# Side-chain replacements in an antibody Fv against a Microvirga HMA domain-containing protein

Target, the HMA domain-containing protein from Microvirga: MHLFHVPGLTCGGCLGFVTRALHGIDPAAHIEADLPARTIRVISARFESALLRALRDAGYAAAPVLQPWG

Starting Fv, with heavy (H:) and light (L:) chains each numbered sequentially: VH: EVKLEESGGGLVQPGGSMKLSCVASRFEFSKMGMNWVRQSPEKGLEWVAQINSKSRNYATHYAESVKGRFTISRDDSKSSVYLQMNNLRAEDTGIYYCTGGNFANWGQGTLVTVSA VL: DIVMTQAAPSVPVTPGESVSISCRSSKSVERSDEIIMLYWFLQRPGQSPQLLIYRAEYRYSGVPDRFSGSGSGTAFTLRISRVEAEDVGVYYCMQTLQRPYTFGAGTKLELK

This is the structural model for those sequences.
């Protein structure tokens, strides 16, 4: 499970594009969004680096959210 | 914004004991791991001890130089973490910081001086 | 233990210049899932450390974009573009791949 901050995630249409980008590298990925926070939770078999690269290639800057327990 | 505040430092003789406290201003404290990190001119920044969150069964870990002498503990109801330090040595002298498990938040530090 | 080495103890700089600060680890600080367990901190005079960069390259909330981190394996760089007076202090790298967590000795950024 991965948690990403996606500053460009401003609306439901943007979520559609993000979801398609991630499904392009993992069709089985499960994506949940928090649009006010501009974050997504991704359950995927792919490494975080691959997911971040797929988002970047689709035009969405993204960063892993820093979790409180490290 | 999370704020951390250490207290309990001071002057102590070698072989003595001291207990440090750190209070957090965060309502989800039980989900945070916590660390003590100390700083001295001789050794710079040195990680000392860690206590994990409730979901990780409050597991504790220590730097080798303090094992058996220091005990980290926490009281989530008081949003607090503690460091009991026994059998203190001159090399334990330094500023002691509490910091979160992700190292994003640090207290102001409390000075511990171990001197004959 | 993983030894973190910052070869330069100090770097003099003129405001407006860009600088790079290096950090090397005695072994890779990359997890098996490719996550890099490398942090950068700034300690300003009289203050506690503050987090700048996590996972080698990501800026913590509120950190100006003139700070950037890079590197992989055992070699890491913090770059500061257009240095300002408020950037004066000591910069530390730290690894959390394995306990004990370890810091570099620091690199002091000084105004000329």
């Amino acid at each position: 499970m991965h948690l990403f901050h996606v500053p460009g995630l401003t609306c439901g249409g943007c979520l559609g594009f993000v979801t398609r980008a991630l499904h392009g590298i993992d069709p089985a990925a499960h994506i949940e969004a928090d649009l006010p926070a501009r974050t997504i939770r991704v359950i995927s078999a792919r490494f975080e680096s691959a997911l971040l690269r797929a988002l970047r290639d689709a035009g969405y800057a993204a960063a892993p959210v820093l979790q409180p327990w490290g | 914004e999370v704020k951390l505040e250490e207290s309990g430092g001071g002057l102590v003789q070698p072989g003595g004991s001291m207990k440090l406290s750190c209070v957090a201003s965060r309502f989800e404290f039980s989900k945070m791991g916590m660390n003590w990190v100390r700083q001295s001119p001789e050794k710079g920044l040195e990680w000392v001890a860690q206590i994990n969150s409730k979901s990780r069964n409050y597991a504790t870990h220590y730097a080798e130089s303090v094992k058996g002498r220091f005990t980290i503990s926490r009281d989530d109801s008081k949003s607090s973490v503690y460091l009991q330090m026994n059998n203190l040595r001159a090399e334990d002298t330094g500023i002691y910081y509490c910091t979160g498990g992700n190292f994003a938040n640090w207290g102001q530090g409390t000075l511990v001086t171990v001197s004959a | 233990d993983i030894v973190m080495t910052q070869a330069a103890p100090s770097v003099p700089v003129t405001p407006g210049e860009s600088v790079s600060i290096s950090c090397r680890s005695s072994k890779s600080v990359e997890r098996s899932d490719e996550i890099i367990m490398l942090y950068w901190f700034l300690q300003r005079p009289g203050q506690s450390p503050q987090l700048l960069i996590y996972r080698a390259e990501y800026r913590y909330s509120g950190v100006p974009d003139r700070f950037s981190g890079s590197g992989s394996g055992t070699a890491f760089t913090l770059r500061i573009s257009r240095v300002e007076a408020e950037d004066v202090g000591v910069y530390y790298c730290m690894q959390t791949l394995q306990r004990p967590y370890t810091f570099g000795a620091g690199t002091k950024l000084e105004l000329k």

All structures and binding outcomes here are computed predictions, not measurements.

## L:Asp33Lys/L:Ile35His/L:Tyr58Val

In CDR-L1, L:Asp33 lies against target Phe47 and L:Ile35 against target Glu48, while L:Tyr58 in CDR-L2 covers target Ala63 and Pro64. (Unprefixed residues are always the target's.) With all three replaced, computed binding goes down sharply, and the mutant has no reliable pose. Losing the ring over Pro64 may matter, but the replacements cannot be separated.

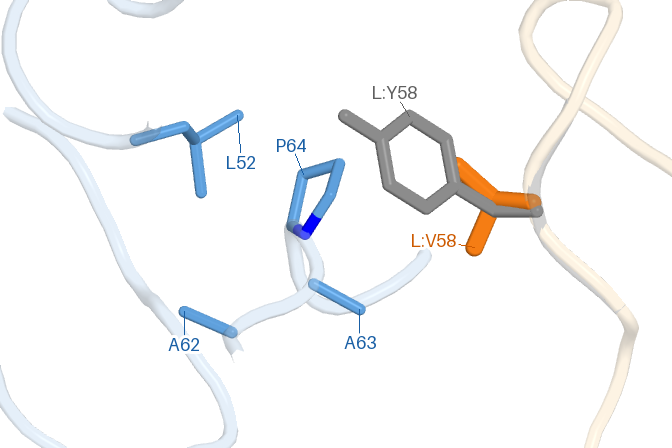
L:Tyr58Val laid onto the parent's pose near Leu52, Ala62, Ala63 and Pro64, with the old side chain gray, the new one orange and target residues blue. These views use one predicted model apiece and draw its polar contacts as dashes; the text follows the consensus of the predictions, so the two can differ.

## L:Tyr54Val

The framework residue L:Tyr54 rests on Pro64 and Leu66 and hydrogen-bonds to the Pro64 backbone. The valine mutant ranks far worse, and its placement on the target is uncertain. A short, branched side chain probably cannot span the nonpolar surface that the ring covers.

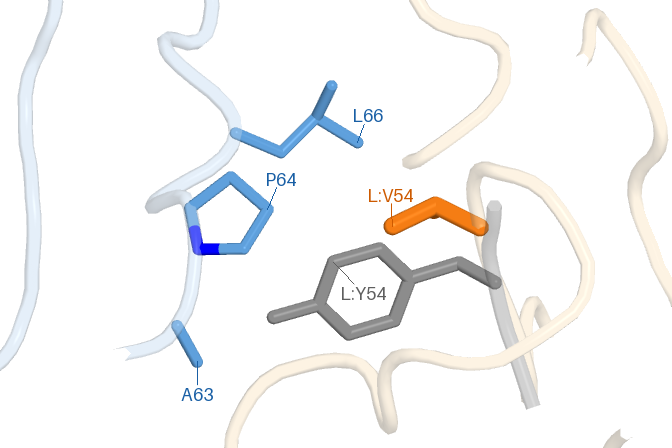
L:Tyr54Val with Ala63, Pro64 and Leu66.

## H:Met32Tyr

H:Met32 in CDR-H1 only grazes Pro68. With tyrosine here, predicted binding is essentially unchanged, so the parent sequence stays. The ring does settle against Pro68, but H:Asn102 loses its packing on Gln67, which may cancel the gain.

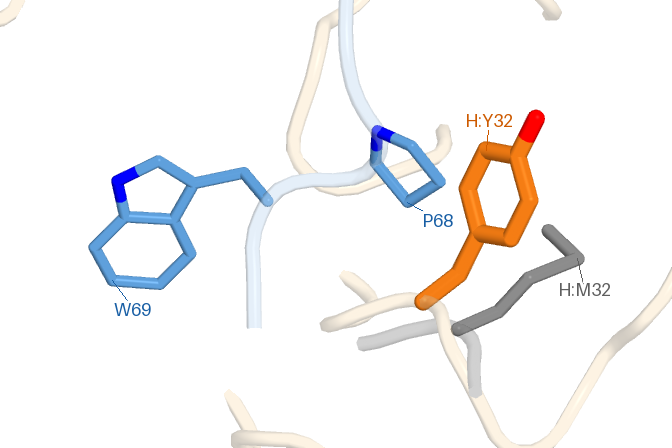
H:Met32Tyr with Pro68 and Trp69.

## H:Asn102Tyr

H:Asn102 in CDR-H3 runs along Leu66, Gln67 and Pro68, hydrogen-bonding to the Gln67 backbone and, through its own backbone, to that of Pro68. Tyrosine reduces predicted binding. Only the Leu66 contact survives, suggesting that a compact amide suits this exposed backbone better than a bulky ring.

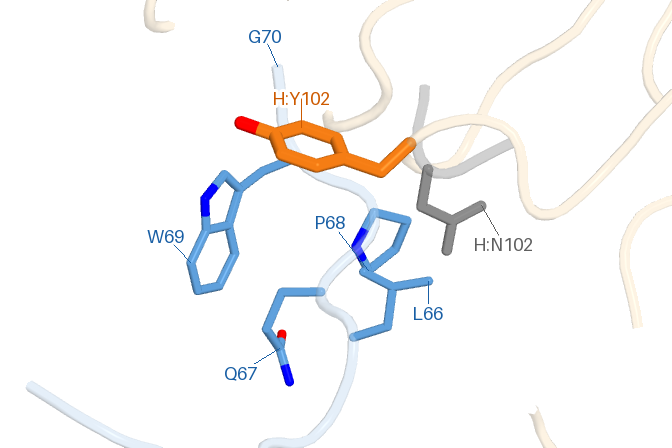
H:Asn102Tyr beside the stretch from Leu66 to Gly70.

## L:Tyr58Phe

This replacement removes just the hydroxyl from the ring lying on Ala63 and Pro64. Computed binding goes up, and the mutant becomes the parent sequence. L:Phe58 keeps both contacts and also reaches Leu52 on the target's helix. A fully nonpolar ring likely fits this patch better because it has no hydroxyl needing water or a bonding partner.

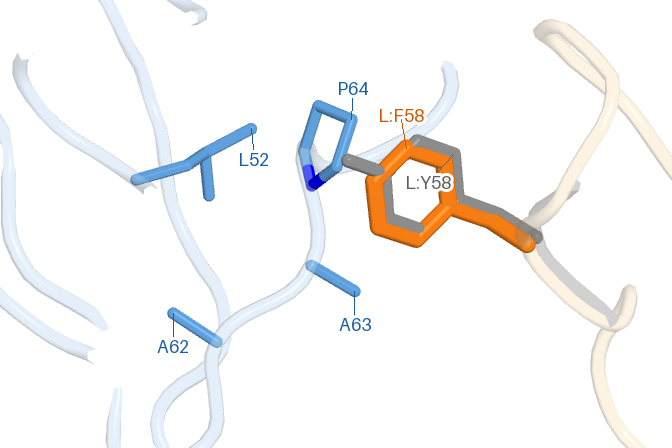
L:Tyr58Phe with Leu52, Ala62, Ala63 and Pro64.

## H:Gly33Ile/H:Asn102Leu/L:Asp33Leu

H:Gly33 in CDR-H1 brushes Pro68, Trp69 and Gly70. H:Asn102 contacts Leu66 and Gln67 and bonds to the latter's backbone, and L:Asp33 sits on Phe47. The triple mutant ranks far worse, with no dependable model of the complex. Crowding at H:33 and loss of the amide at H:102 are plausible causes, though neither is isolated.

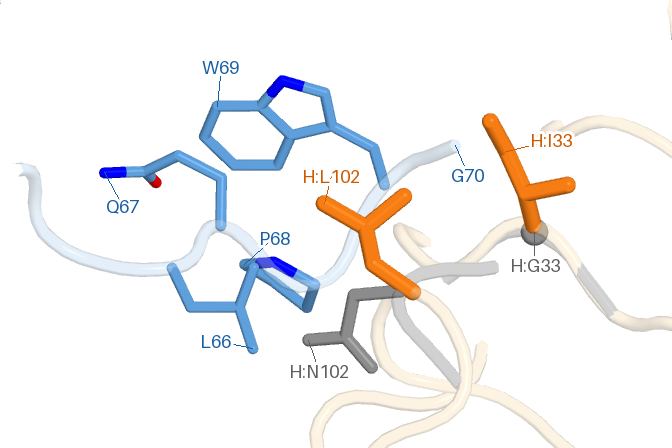
H:Asn102Leu and H:Gly33Ile laid onto the parent's pose beside Leu66 through Gly70.

## L:Phe58Trp

L:Phe58 touches Leu52, Ala63 and Pro64, and tryptophan offers them a larger ring system. Predicted binding is reduced. The indole touches the same residues, so the contacts do not explain the drop. Its bulk or its polar NH may suit the patch less well.

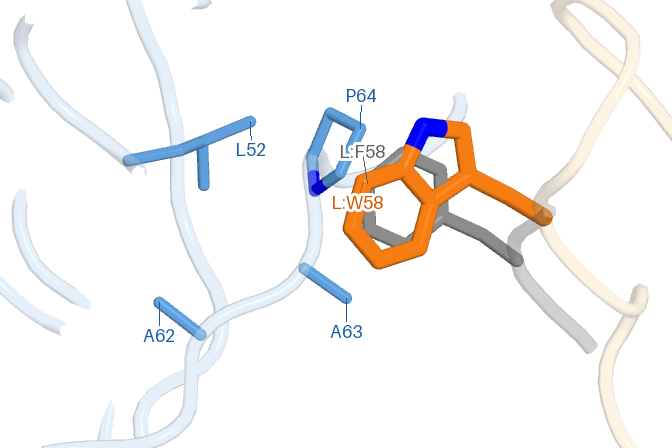
L:Phe58Trp with Leu52, Ala62, Ala63 and Pro64.

## H:Asn102Val/H:Ala104Gly/L:Phe58Leu

H:Asn102 holds Leu66 and Gln67, its CDR-H3 neighbor H:Ala104 skims Leu66, and L:Phe58 covers Leu52, Ala63 and Pro64. Computed binding goes down steeply, and no trustworthy pose emerges. The mutant gives up both an amide and an aromatic ring, and glycine may loosen the loop, so the cause could be any of the three.

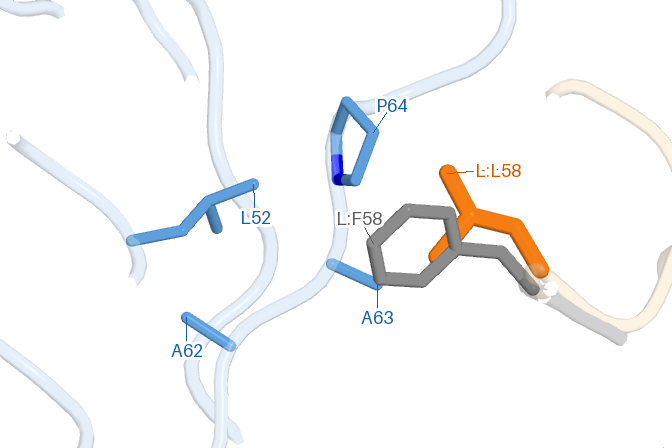
L:Phe58Leu laid onto the parent's pose near Leu52, Ala62, Ala63 and Pro64.

## L:Tyr54Gln

L:Tyr54 still packs against Pro64 and Leu66 and bonds to the Pro64 backbone. Glutamine, which can also donate a hydrogen bond, ranks far worse and leaves the binding mode unresolved. Taken with the valine mutant, this suggests that the position depends on a broad, flat ring.

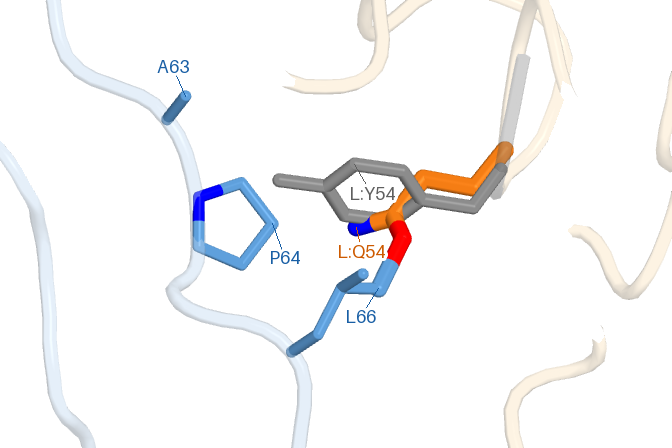
L:Tyr54Gln with Ala63, Pro64 and Leu66.

## H:Gly33Asn

H:Gly33 makes only glancing contact with Pro68, Trp69 and Gly70. Asparagine ranks about level with the parent sequence and is not kept. It lies against Trp69 and hydrogen-bonds to that residue's backbone. Why this brings no gain is unclear, although a new hydrogen bond often just replaces one made with water.

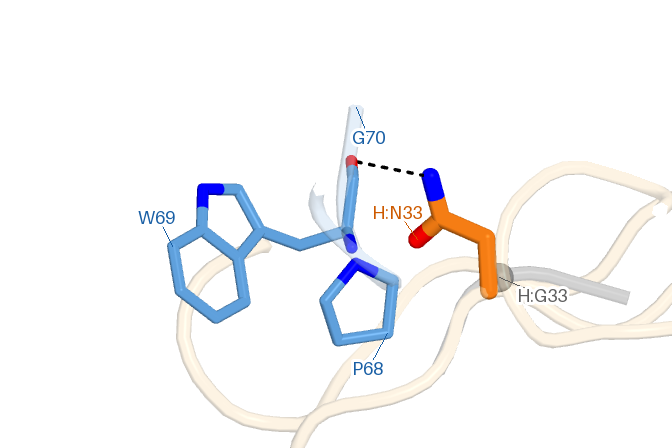
H:Gly33Asn with Pro68, Trp69 and Gly70.

## H:Asn52Arg

H:Asn52 in CDR-H2 has no consistent contact with the target. With arginine, predicted binding is improved, and this mutant is the new parent sequence.

H:Arg52 lies along Trp69 and Gly70 and hydrogen-bonds to the Gly70 backbone. H:Met32 and H:Gln50 now pack on Trp69 too, and H:Gly33 forms a backbone-to-backbone bond with it, although H:Asn102 loses its packing on Gln67. Arginine's reach and flat, hydrogen-bonding tip probably help seat the end of the target chain against the heavy-chain loops.

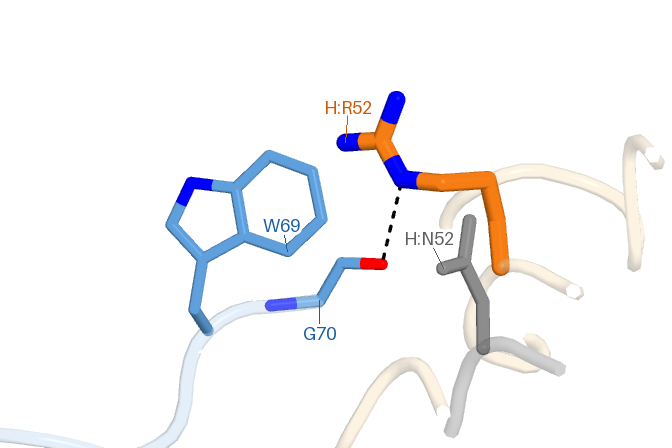
H:Asn52Arg with Trp69 and Gly70.

## H:Asn102Ile

In this parent, H:Asn102 touches Leu66 and bonds to the Gln67 backbone. Computed binding goes down with isoleucine. The Leu66 contact remains, but the hydrogen bond is gone and H:Met32 slips off Trp69. As with tyrosine, packing on Leu66 apparently does not make up for the missing amide.

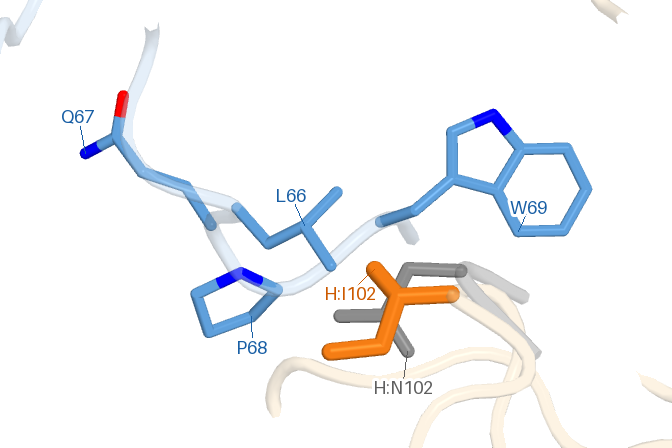
H:Asn102Ile with Leu66, Gln67, Pro68 and Trp69.

## L:Tyr101Lys

L:Tyr101 in CDR-L3 is just within reach of Trp69. The lysine mutant ranks worse. It makes no lasting target contact, and H:Met32 loses both Pro68 and Trp69. The tyrosine may act indirectly, supporting the site that receives Trp69.

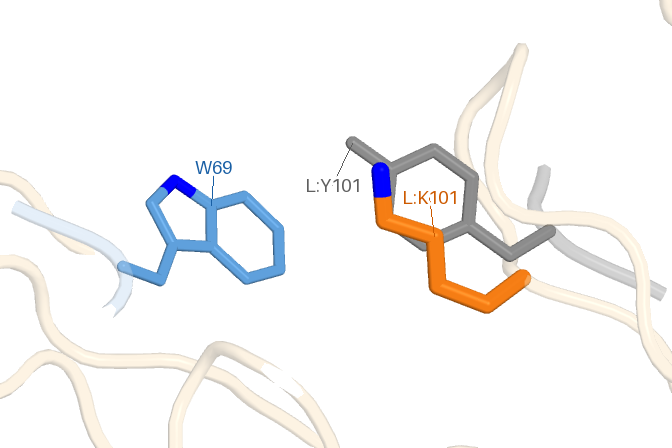
L:Tyr101Lys with Trp69.

## H:Met32Tyr/L:Glu30Val/L:Tyr54Phe

H:Met32 now packs on Pro68 and Trp69, while L:Glu30 in CDR-L1 has no regular target contact. L:Tyr54 touches Leu66 and bonds to the Pro64 backbone. This mutant ranks better, and all three replacements pass into the parent sequence.

H:Tyr32 keeps Pro68 but not Trp69, and L:Val30 stays off the target. L:Phe54 gives up the hydrogen bond and packs on both Pro64 and Leu66. Elsewhere, H:Lys31 gains Pro68 and L:Phe58 picks up Leu52 again.

No single replacement can take the credit, and H:Met32Tyr alone was neutral in an earlier parent. Still, the hydroxyl at L:54 looks dispensable here, with the ring retained.

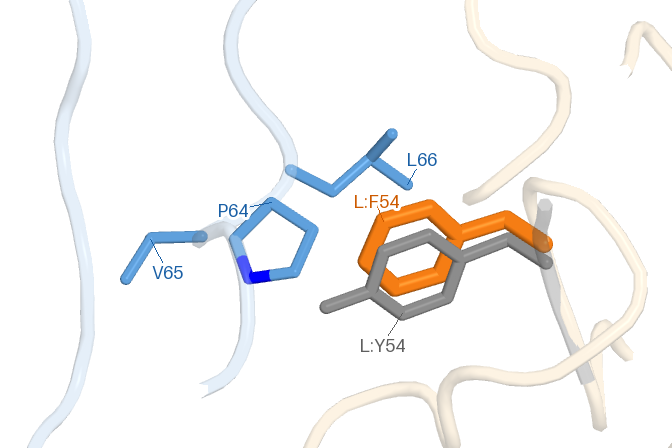
L:Tyr54Phe with Pro64, Val65 and Leu66.

## H:Glu28Asp/H:Arg52Asn/H:Ser55Ala

H:Glu28 in CDR-H1 grazes Pro68, H:Arg52 holds Trp69 and Gly70, and H:Ser55 in CDR-H2 makes no stable contact. Predicted binding is reduced. H:Asp28 and H:Ala55 do not engage the target, and H:Asn52 only brushes Gly70. L:Ile35 regains Glu48, but H:Lys31 loses Pro68, H:Gln50 loses Trp69 and L:Phe58 loses Leu52. Removing the arginine is the likeliest cause, given its earlier benefit alone, though the other replacements may contribute.

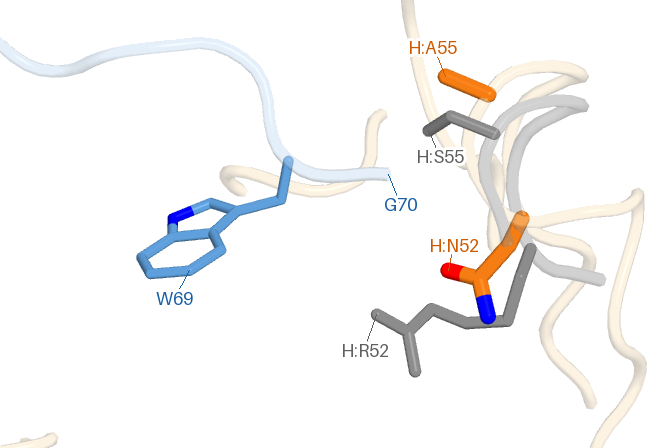
H:Arg52Asn and H:Ser55Ala with Trp69 and Gly70.

## L:Tyr60Phe

L:Tyr60 in CDR-L2 leans on Leu66. Removing its hydroxyl leaves predicted binding about the same, and the parent sequence is retained. Phenylalanine keeps the Leu66 contact, so the ring seems sufficient there. The contact of H:Lys31 with Pro68 and a salt bridge from L:Glu57 to target Arg56 both disappear, without an evident net cost.

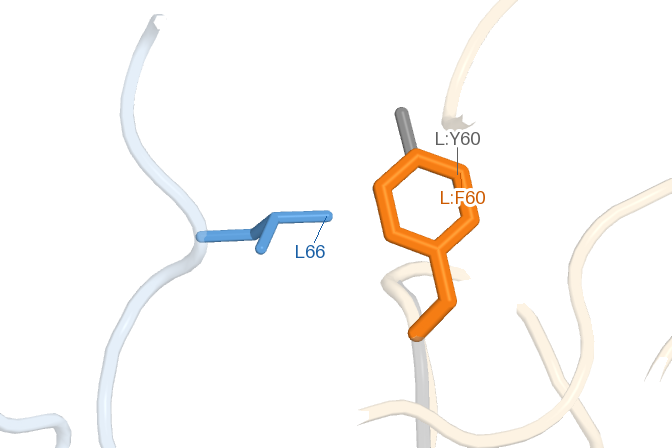
L:Tyr60Phe with Leu66.

## H:Gly33Tyr/H:Arg52Tyr/L:Tyr101Leu

All three positions border Trp69. H:Gly33 bonds to it backbone to backbone, H:Arg52 packs on it and Gly70 while bonding to the Gly70 backbone, and L:Tyr101 touches it lightly. Computed binding goes down.

H:Tyr33 packs on Trp69 without the backbone bond, and neither H:Tyr52 nor L:Leu101 keeps a steady contact. H:Gln50 loses Trp69, and H:Ser53 loses its packing and backbone bond with Gly70. H:Asn102 regains packing on Gln67 and Pro68, and L:Ile35 on Glu48. These gains apparently cannot offset the looser hold on the target's tail, though no one replacement can be singled out.

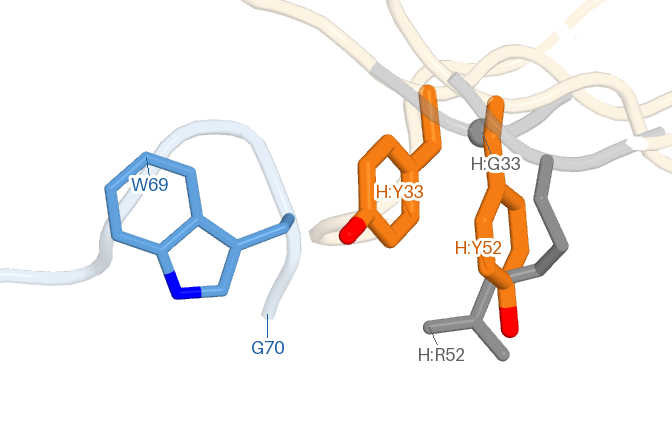
H:Gly33Tyr and H:Arg52Tyr with Trp69 and Gly70.

## H:Gly101Arg

H:Gly101 in CDR-H3 makes only slight contact with Trp69. The arginine mutant ranks far worse. Its side chain merely skims Leu66 and H:Lys31 loses Pro68, while Gly70 gains a backbone bond with H:Gly33 and packing from H:Arg56. The tail appears to shift, perhaps because there is no room for a large side chain or because the loop needs glycine's backbone freedom.

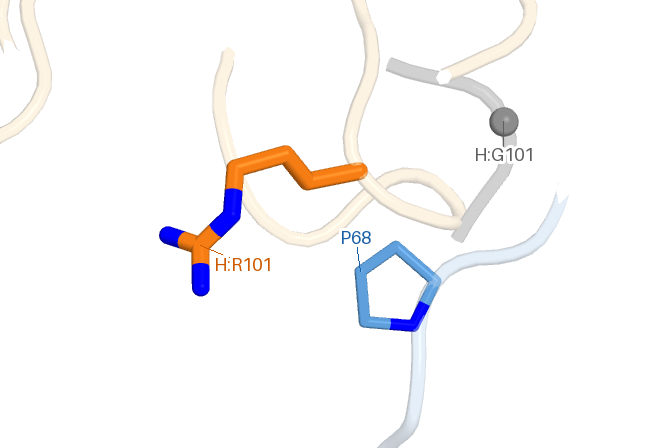
H:Gly101Arg near Pro68, with the parent laid onto the mutant's pose.

## The resulting Fv

The best design carries H:Met32Tyr/H:Asn52Arg/L:Glu30Val/L:Tyr54Phe/L:Tyr58Phe. It ranks far better than the starting Fv, and its interface is predicted with confidence.

Its sequence: VH: EVKLEESGGGLVQPGGSMKLSCVASRFEFSKYGMNWVRQSPEKGLEWVAQIRSKSRNYATHYAESVKGRFTISRDDSKSSVYLQMNNLRAEDTGIYYCTGGNFANWGQGTLVTVSA VL: DIVMTQAAPSVPVTPGESVSISCRSSKSVVRSDEIIMLYWFLQRPGQSPQLLIFRAEFRYSGVPDRFSGSGSGTAFTLRISRVEAEDVGVYYCMQTLQRPYTFGAGTKLELK

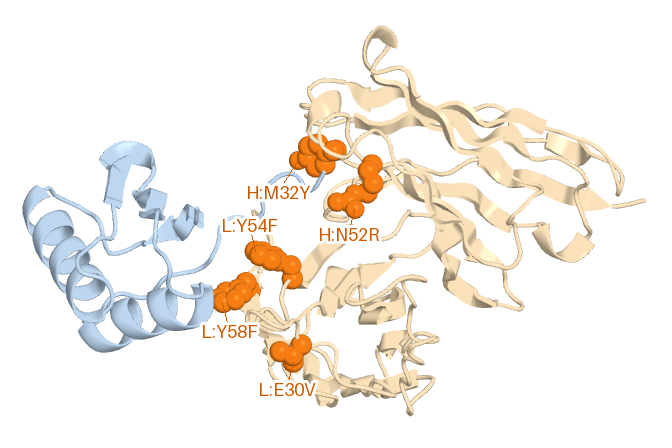
The whole final complex, with the target pale blue, the Fv pale orange and side chains that differ from the start as orange spheres.

## What the predictions favor against this target

The nonpolar surface of Leu52, Ala63, Pro64 and Leu66 favors light-chain aromatic rings. Phenylalanine does best among the residues tried at L:58, and tyrosine or phenylalanine serves at L:54 and L:60. Avoid valine or glutamine at L:54 and tryptophan at L:58.

The tail from Gln67 to Gly70 favors backbone hydrogen bonds combined with packing on Pro68 and Trp69. The models prefer arginine at H:52, asparagine at H:102 and glycine at H:101. H:Gly33 and H:Ser53 supply backbone bonds, H:Gln50 meets Trp69, and H:Lys31 and H:Tyr32 cover Pro68. Avoid tyrosine or isoleucine at H:102, arginine at H:101 and lysine in place of L:Tyr101. Extra contacts at H:32 or H:33 bring no predicted gain by themselves.

Around the helix, L:Arg55 pairs with Glu48 and L:Glu57 with target Arg56. L:Asp33 and L:Glu34 rest on Phe47, and L:Glu34 also bonds to Ser49. None of these is tested alone, so keeping them is a cautious choice based on the modelled structure.